The site on the NTP pyrophosphohydrolase MazG putative catalytic core domain-containing protein from Robbsia andropogonis poses a problem of mixed chemistry. Its largely helical surface sets aliphatic and aromatic side chains beside acids and bases, so a binder must cover nonpolar patches without stranding charges.

Target sequence: MDNQKNFLNEDWSHFSKAAIEAAECGNLSNAEPLLRQLHKMALVSSGVGELLAMYQANAVREDAYGERDSGDPMEPPVSRFTMLALMNVAEYACRSMTSDVESLAKWVDRHGVKVQK

Starting 86-residue minibinder: SLLKLFQRIHLVLQAALAMVEDEDEEEEEEEEEKEKEKKILKESLEDVLEYLEEVEEDEELSEEEKEARESAMKAARKIIKKLESQ

In silico complex, binder last:
């Protein structure tokens, strides 16, 4: 039976090619800014999720590395300095995303809201 | 392995790159706060680049690890260039 796994075998977008192409050509009236923003939200969410996973794994590695026996060829963990730098990058992405979503919500109110019947 | 690490770093950087690429037209309010954030971002990216550059000197990397590392470095450099052009 068909499976939703094909999005992993296509590009990295969470939208179908047809939807993306329609938005770029204007065939989804007023939808392109929303689709672009949703795509960016997916990227930020994925990147922050990977950072959190990386941070947690690295904390375990730090403990194991500190308890290694002399002569044990264990790879050192990512330094706390480098981890902090990555956290700063992710924090920027999140703060910027929040600001962009607020601006887009205002745009939707002006351009995308249809008058109720 | 280092492959997973480099791939995760690349994804973090892709998130930031996506946000920087769309900042060509912005409001000028809170300009001082945005300048501070961009400075911290640039310094943090330089630190990540330093780490990635040093790893190649200290480790034997597989072809896949080299590709992931290079992709992450390219993303970081692109963000830095975009910040410097602003």

All structures and binding changes here are computed predictions, not experimental observations. Each step swaps binder residues in the template, the best design up to that point.

## Step 1: positions 8, 12 and 47

Of the template and the p.Arg8His, p.Val12Ile, p.Asp47Asn variant, the template is the better predicted binder. In the template's helix 1, Arg8 forms a salt bridge with target Glu50 and Val12 rests on target Leu51 and Val89; in helix 2, Asp47 meets target Phe81. The variant cannot be placed reliably, so its contacts are unknown.

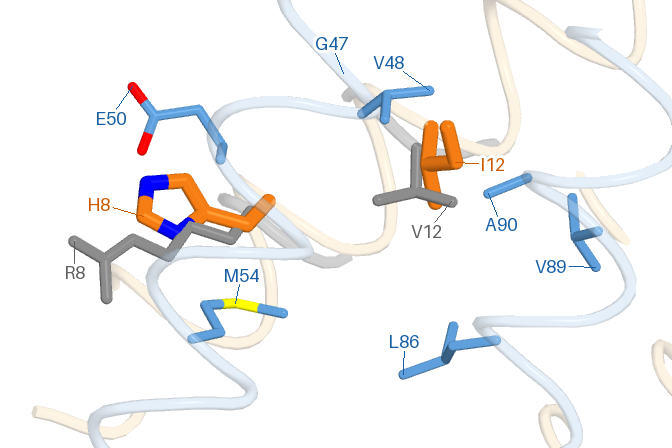
The p.Val12Ile and p.Arg8His swaps near target Glu50, Met54 and Val89, with old side chains gray, new ones orange and target residues blue. Dashes in these pictures mark polar contacts in a single prediction; some don't hold up in repeat predictions, and the text doesn't count them.

## Step 2: positions 11, 18 and 47

Together, p.Leu11Ala, p.Ala18Val and p.Asp47Val are a large predicted win for binding. In helix 1, Ala11 still touches target Glu50, and Val18 settles against target Lys40 and Leu43, which alanine only grazed. Val47 keeps target Phe81 and adds Ala85, plausibly suiting this nonpolar patch better than a carboxylate. No swap can be credited alone, and all are carried forward.

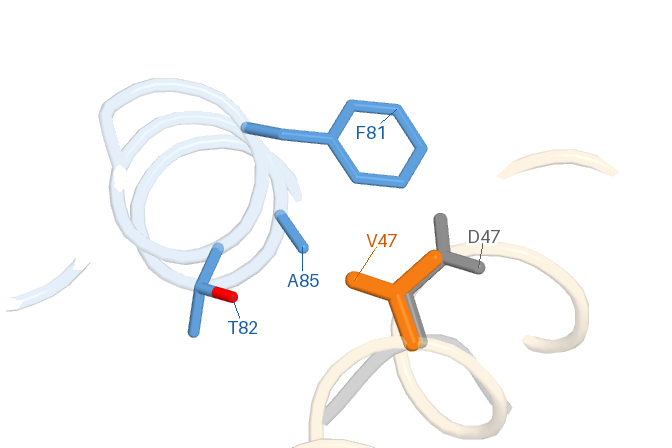
The p.Asp47Val swap beside target Phe81, Thr82 and Ala85.

## Step 3: positions 12, 19 and 51

With p.Val12Thr, p.Met19Phe and p.Tyr51Gln, the modelled hold on the target is much weaker. Thr12 trades nonpolar contact with target Leu51 and Val89 for a hydrogen bond to the Gly47 backbone, possibly a poor exchange. Phe19 in helix 1 keeps methionine's partners, and Gln51 in helix 2 still meets target Thr82, though either may fit less well.

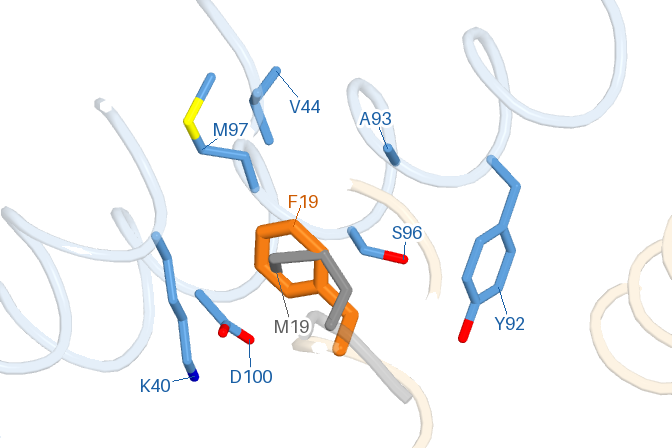
The p.Met19Phe swap among target Lys40, Val44, Ala93 and Met97.

## Step 4: positions 2, 22 and 44

The p.Leu2His, p.Asp22Ala, p.Ser44Lys variant is classed as strongly affinity-reducing in the prediction. In helix 1, position 2 skims target Glu75 either way, but Ala22 forfeits a salt bridge to target Lys40. In helix 2, Lys44 loses serine's hydrogen bond to target Asn88, and binder Ile40 leaves that residue too. The missing polar pairs are a likely cost.

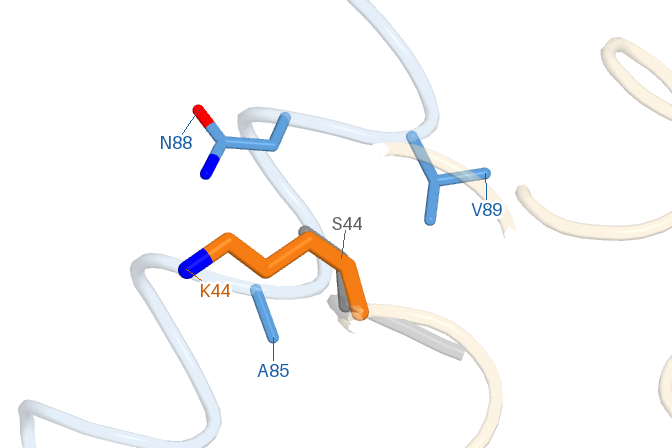
The p.Ser44Lys swap beside target Ala85, Asn88 and Val89.

## Step 5: positions 8, 18 and 47

Against p.Arg8Tyr, p.Val18Tyr and p.Val47Glu combined, the template is by far the better predicted binder. No dependable placement emerges for the variant. Chemically, Tyr8 cannot form the salt bridge with target Glu50, Tyr18 brings bulk, and Glu47 returns charge to the position facing target Phe81; any could contribute.

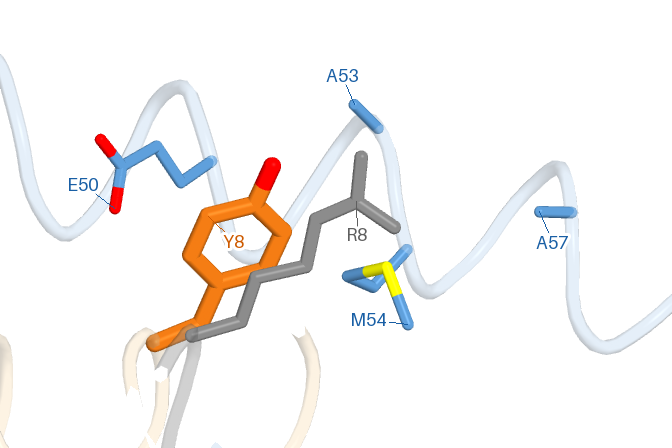
The p.Arg8Tyr swap near target Glu50, Ala53 and Met54.

## Step 6: positions 10, 66 and 69

The set p.His10Asn, p.Lys66Glu and p.Arg69Lys counts as a predicted win for binding. Neither position 10 in helix 1 nor 66 and 69 in helix 3 contacts the target consistently, before or after. Binder Glu37 gains contact with target Tyr92, but the contacts do not clearly explain the result. This variant becomes the template.

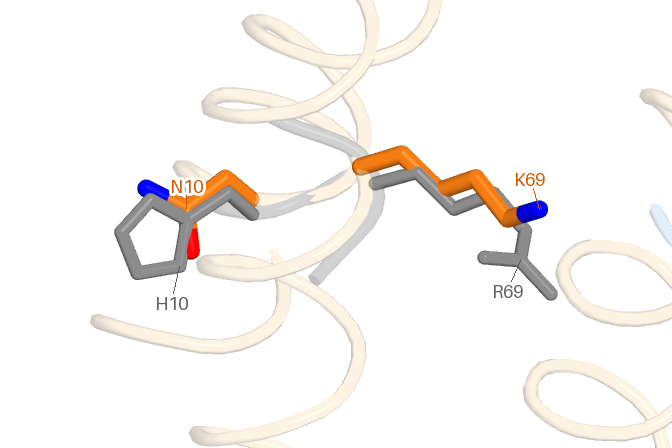
The p.His10Asn and p.Arg69Lys swaps, with no target residue near enough to draw.

## Step 7: positions 15, 20 and 59

With p.Ala15Gln, p.Val20Ser and p.Glu59Asp, the computed grip is much weaker. In helix 1, Gln15 extends beyond target Val44 to Gly47 and Ala93, perhaps crowding a space suited to alanine. Ser20 stays against target Tyr92 and adds a backbone hydrogen bond, while binder Glu37 loses that ring. Loop position 59 has no lasting partner either way.

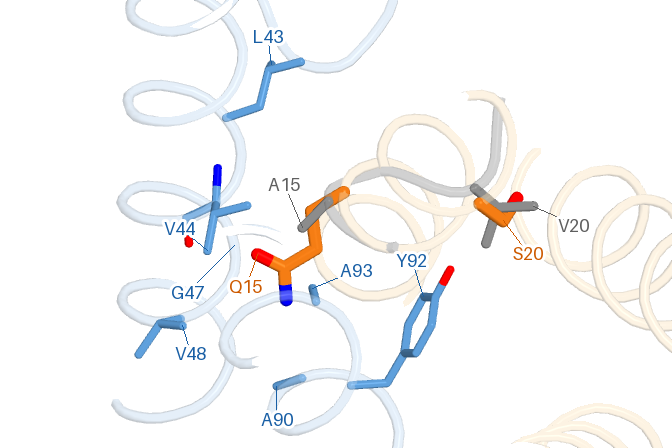
The p.Ala15Gln and p.Val20Ser swaps near target Val44, Gly47, Tyr92 and Ala93.

## Step 8: positions 5 and 51

The p.Leu5Trp, p.Tyr51Gln pair is predicted to be affinity-reducing. In helix 1, Trp5 keeps target Val78 but loses Met54, and binder Arg8 loses target Ala53, suggesting that the large ring fits awkwardly. Gln51 gains a hydrogen bond to target Thr82 but gives up its aromatic surface.

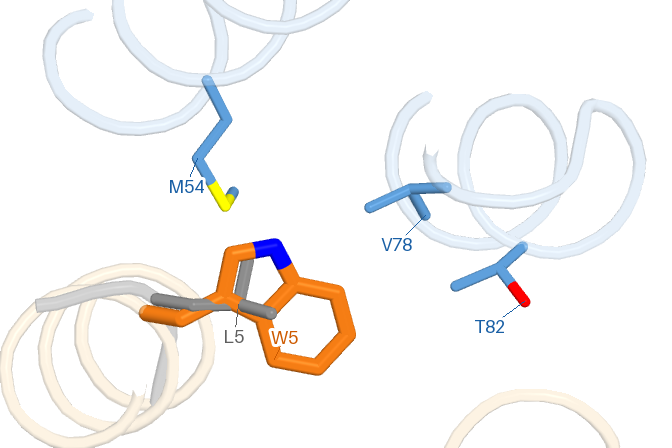
The p.Leu5Trp swap beside target Met54, Val78 and Thr82.

## Step 9: positions 37 and 59

Between the template and the p.Glu37Arg, p.Glu59Leu variant, the prediction favors the template. Arg37 in helix 2 retains target Tyr92, and Leu59 finds no stable partner. Binder Val12 gains target Gly47 and Ala90, but binder Glu27 nears the like-charged target Asp100. That repulsion, or an arginine near target Arg95, may account for the loss.

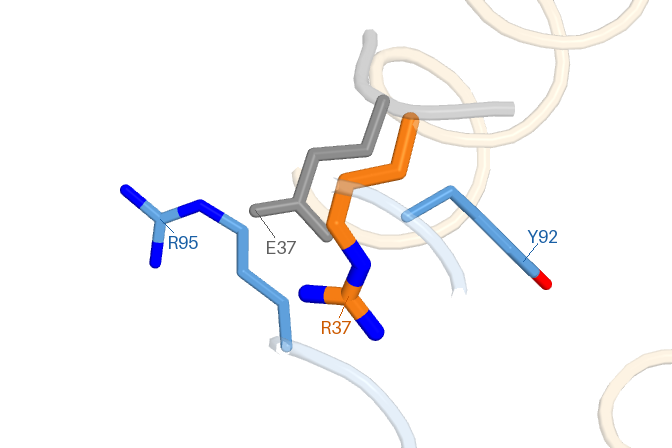
The p.Glu37Arg swap near target Tyr92 and Arg95.

## Step 10: positions 13 and 59

Together, p.Leu13Lys and p.Glu59Val are a large predicted loss for binding. Leu13 in helix 1 only brushes target Val89, and the variant's position on the target is uncertain. A charge beside that nonpolar residue could be costly, but no modelled contact confirms this.

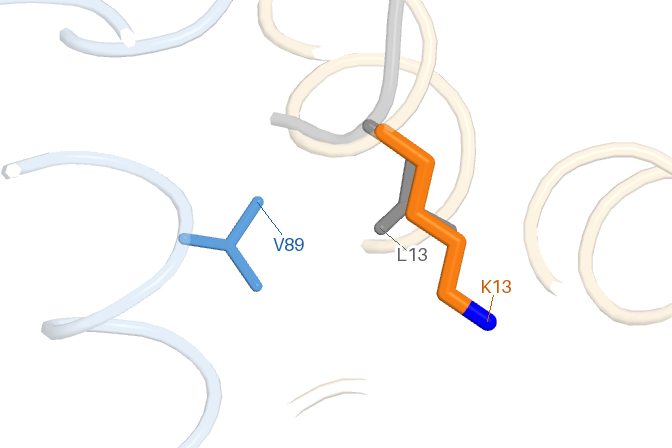
The p.Leu13Lys swap near target Val89.

## Step 11: positions 5 and 37

With p.Leu5Phe and p.Glu37Asp, the predicted hold is essentially unchanged. Phe5 preserves contact with target Met54 and Val78, and Asp37 stays against target Tyr92. Each keeps its predecessor's nonpolar or acidic character, which may explain the tolerance. The template is retained.

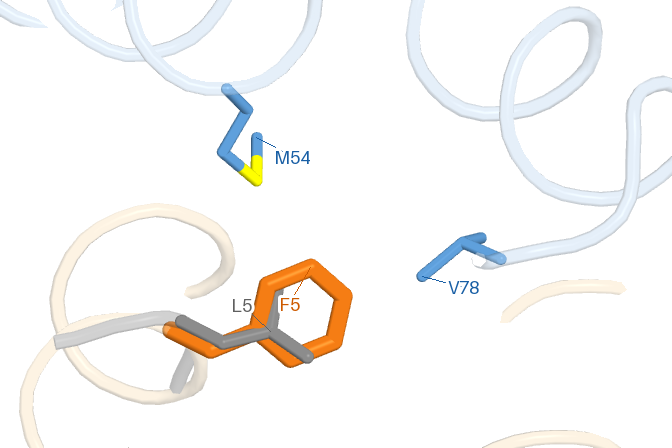
The p.Leu5Phe swap beside target Met54 and Val78.

## Step 12: positions 5, 15 and 59

The p.Leu5Arg, p.Ala15Leu, p.Glu59Lys variant falls in the strongly affinity-reducing class, as computed. Arg5 keeps leucine's partners but brings positive charge close to target Arg61. Leu15 adds target Leu43 and Ala93 while binder Met19 loses target Val44, again suggesting crowding at position 15. Lys59 remains unengaged.

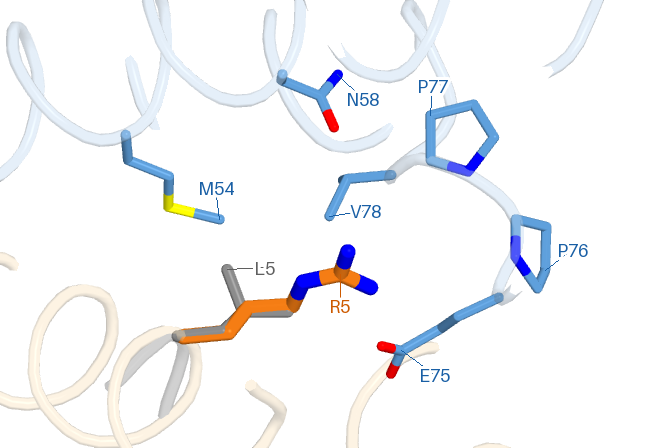
The p.Leu5Arg swap near target Met54, Glu75 and Val78.

## Step 13: positions 23, 45 and 59

Compared with the p.Glu23Gln, p.Leu45Gly, p.Glu59Gly variant, the template is expected to bind better. Gln23 in helix 1 loses glutamate's hydrogen bond to target Tyr92, a plausible cost. Gly45 gives up target Val89 and may loosen helix 2, since glycine favors helices poorly. Gly59 has no steady partner.

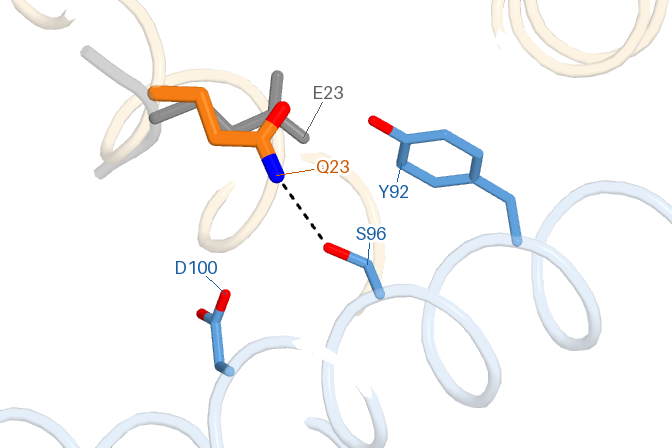
The p.Glu23Gln swap near target Tyr92, Ser96 and Asp100.

## Step 14: positions 19 and 40

The combination of p.Met19Ala and p.Ile40His is a predicted loss for binding. Met19 spans target Lys40, Val44, Ala93, Ser96, Met97 and Asp100, whereas alanine reaches only Tyr92 and Ala93. His40 in helix 2 adds a hydrogen bond to target Asn88, apparently too little to replace that coverage.

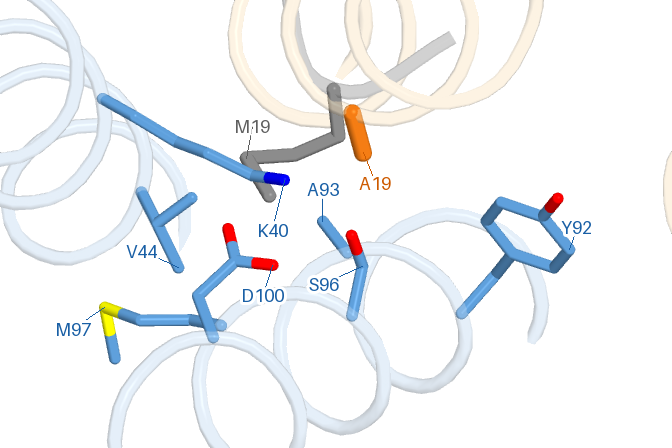
The p.Met19Ala swap among target Val44, Tyr92, Ala93 and Met97.

## Step 15: positions 8, 11 and 59

With p.Arg8Trp, p.Ala11Gln and p.Glu59Arg, the modelled hold is far weaker. Trp8 reaches target Ala57 but replaces the salt bridge to Glu50 with a hydrogen bond, and Gln11 adds bulk against the same glutamate. Arg59 forms a salt bridge with target Glu75, while binder Asp22 approaches target Asp100. The lost charge pair and new repulsion may outweigh the gains.

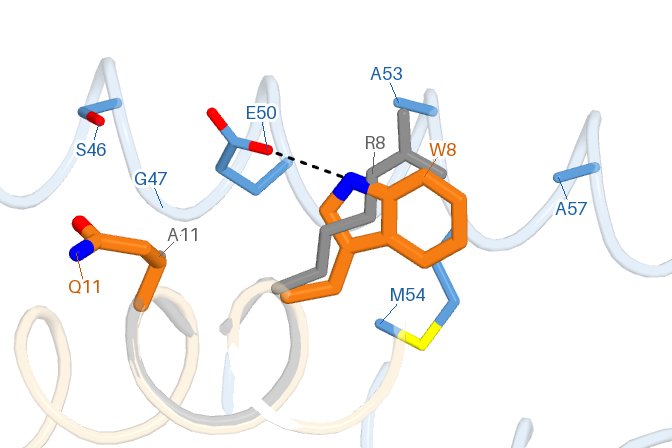
The p.Arg8Trp and p.Ala11Gln swaps near target Glu50, Met54 and Ala57.

## Step 16: positions 38 and 45

The p.Lys38Phe, p.Leu45Asp pair is predicted to be affinity-enhancing. In helix 2, Phe38 lies against target Tyr92, which lysine scarcely reached, while Asp45 largely relinquishes target Val89. Aromatic contact is the likelier source of the gain, although the swaps are not separated. Both enter the template.

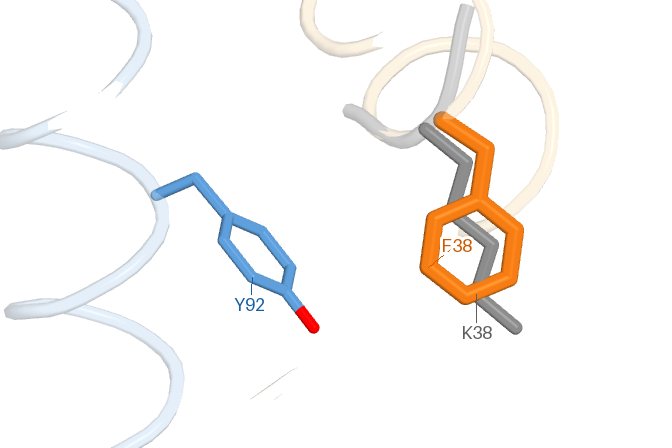
The p.Lys38Phe swap beside target Tyr92.

## Step 17: positions 23 and 51

Of the template and the p.Glu23Arg, p.Tyr51Asp variant, the template is predicted to bind far better. The swaps replace the acid that hydrogen-bonds to target Tyr92 and the ring resting on target Thr82. The variant has no trustworthy bound arrangement, leaving the cause unresolved.

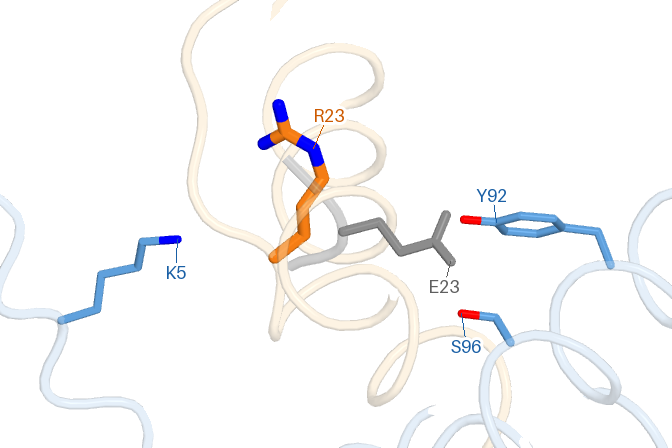
The p.Glu23Arg swap, with the variant overlaid on the earlier design's pose, near target Lys5, Tyr92 and Ser96.

## Step 18: positions 19 and 45

Together, p.Met19Ala and p.Asp45Leu rate as a predicted loss for binding. Leu45 regains target Val89, but Ala19 retains only target Tyr92. Binder Val12, Asp22 and Val48 also lose contact with target Leu86, Lys40 and Ala85, respectively. With step 14, this suggests that Met19 anchors the interface.

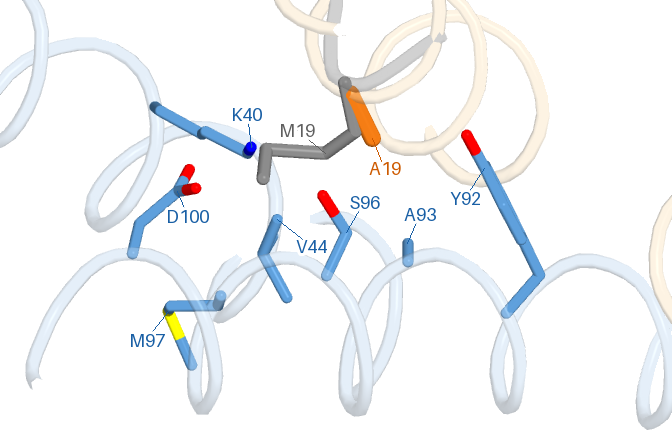
The p.Met19Ala swap near target Lys40, Val44, Tyr92 and Met97.

## Final design and site preferences

The best design is the step 16 variant, which has a confidently modelled interface and is predicted to bind far better than the start. It carries p.His10Asn, p.Leu11Ala, p.Ala18Val, p.Lys38Phe, p.Leu45Asp, p.Asp47Val, p.Lys66Glu and p.Arg69Lys.

Final sequence: SLLKLFQRINAVLQAALVMVEDEDEEEEEEEEEKEKEFKILKESDEVVLEYLEEVEEDEELSEEEEEAKESAMKAARKIIKKLESQ

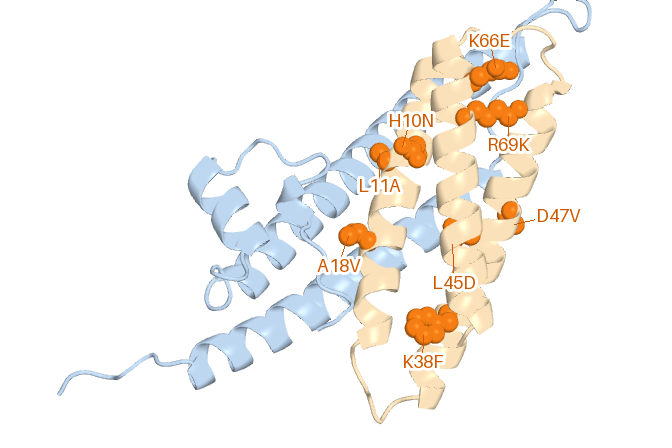
The final complex, with the target pale blue, the binder pale orange and side chains differing from the start as orange spheres.

Because the swaps come in groups, preferences at single positions are inferences. On binder helix 1, the predictions favor leucine or phenylalanine at 5 against target Met54 and Val78, valine at 12 and 18, alanine at 11 and 15, and methionine at 19 reaching from target Val44 to Met97. On helix 2, they favor phenylalanine at 38 against target Tyr92, valine at 47 against Phe81 and Ala85, and tyrosine at 51 against Thr82.

The favored polar pairs join binder Arg8 to target Glu50, Asp22 to target Arg36 and Lys40, Glu23 to target Tyr92, and Ser44 to target Asn88. The predictions argue against breaking these pairs, enlarging position 15, shortening 19, or placing charge at 5, 13 or 47, and they do not reward added contacts when the existing fit is disturbed.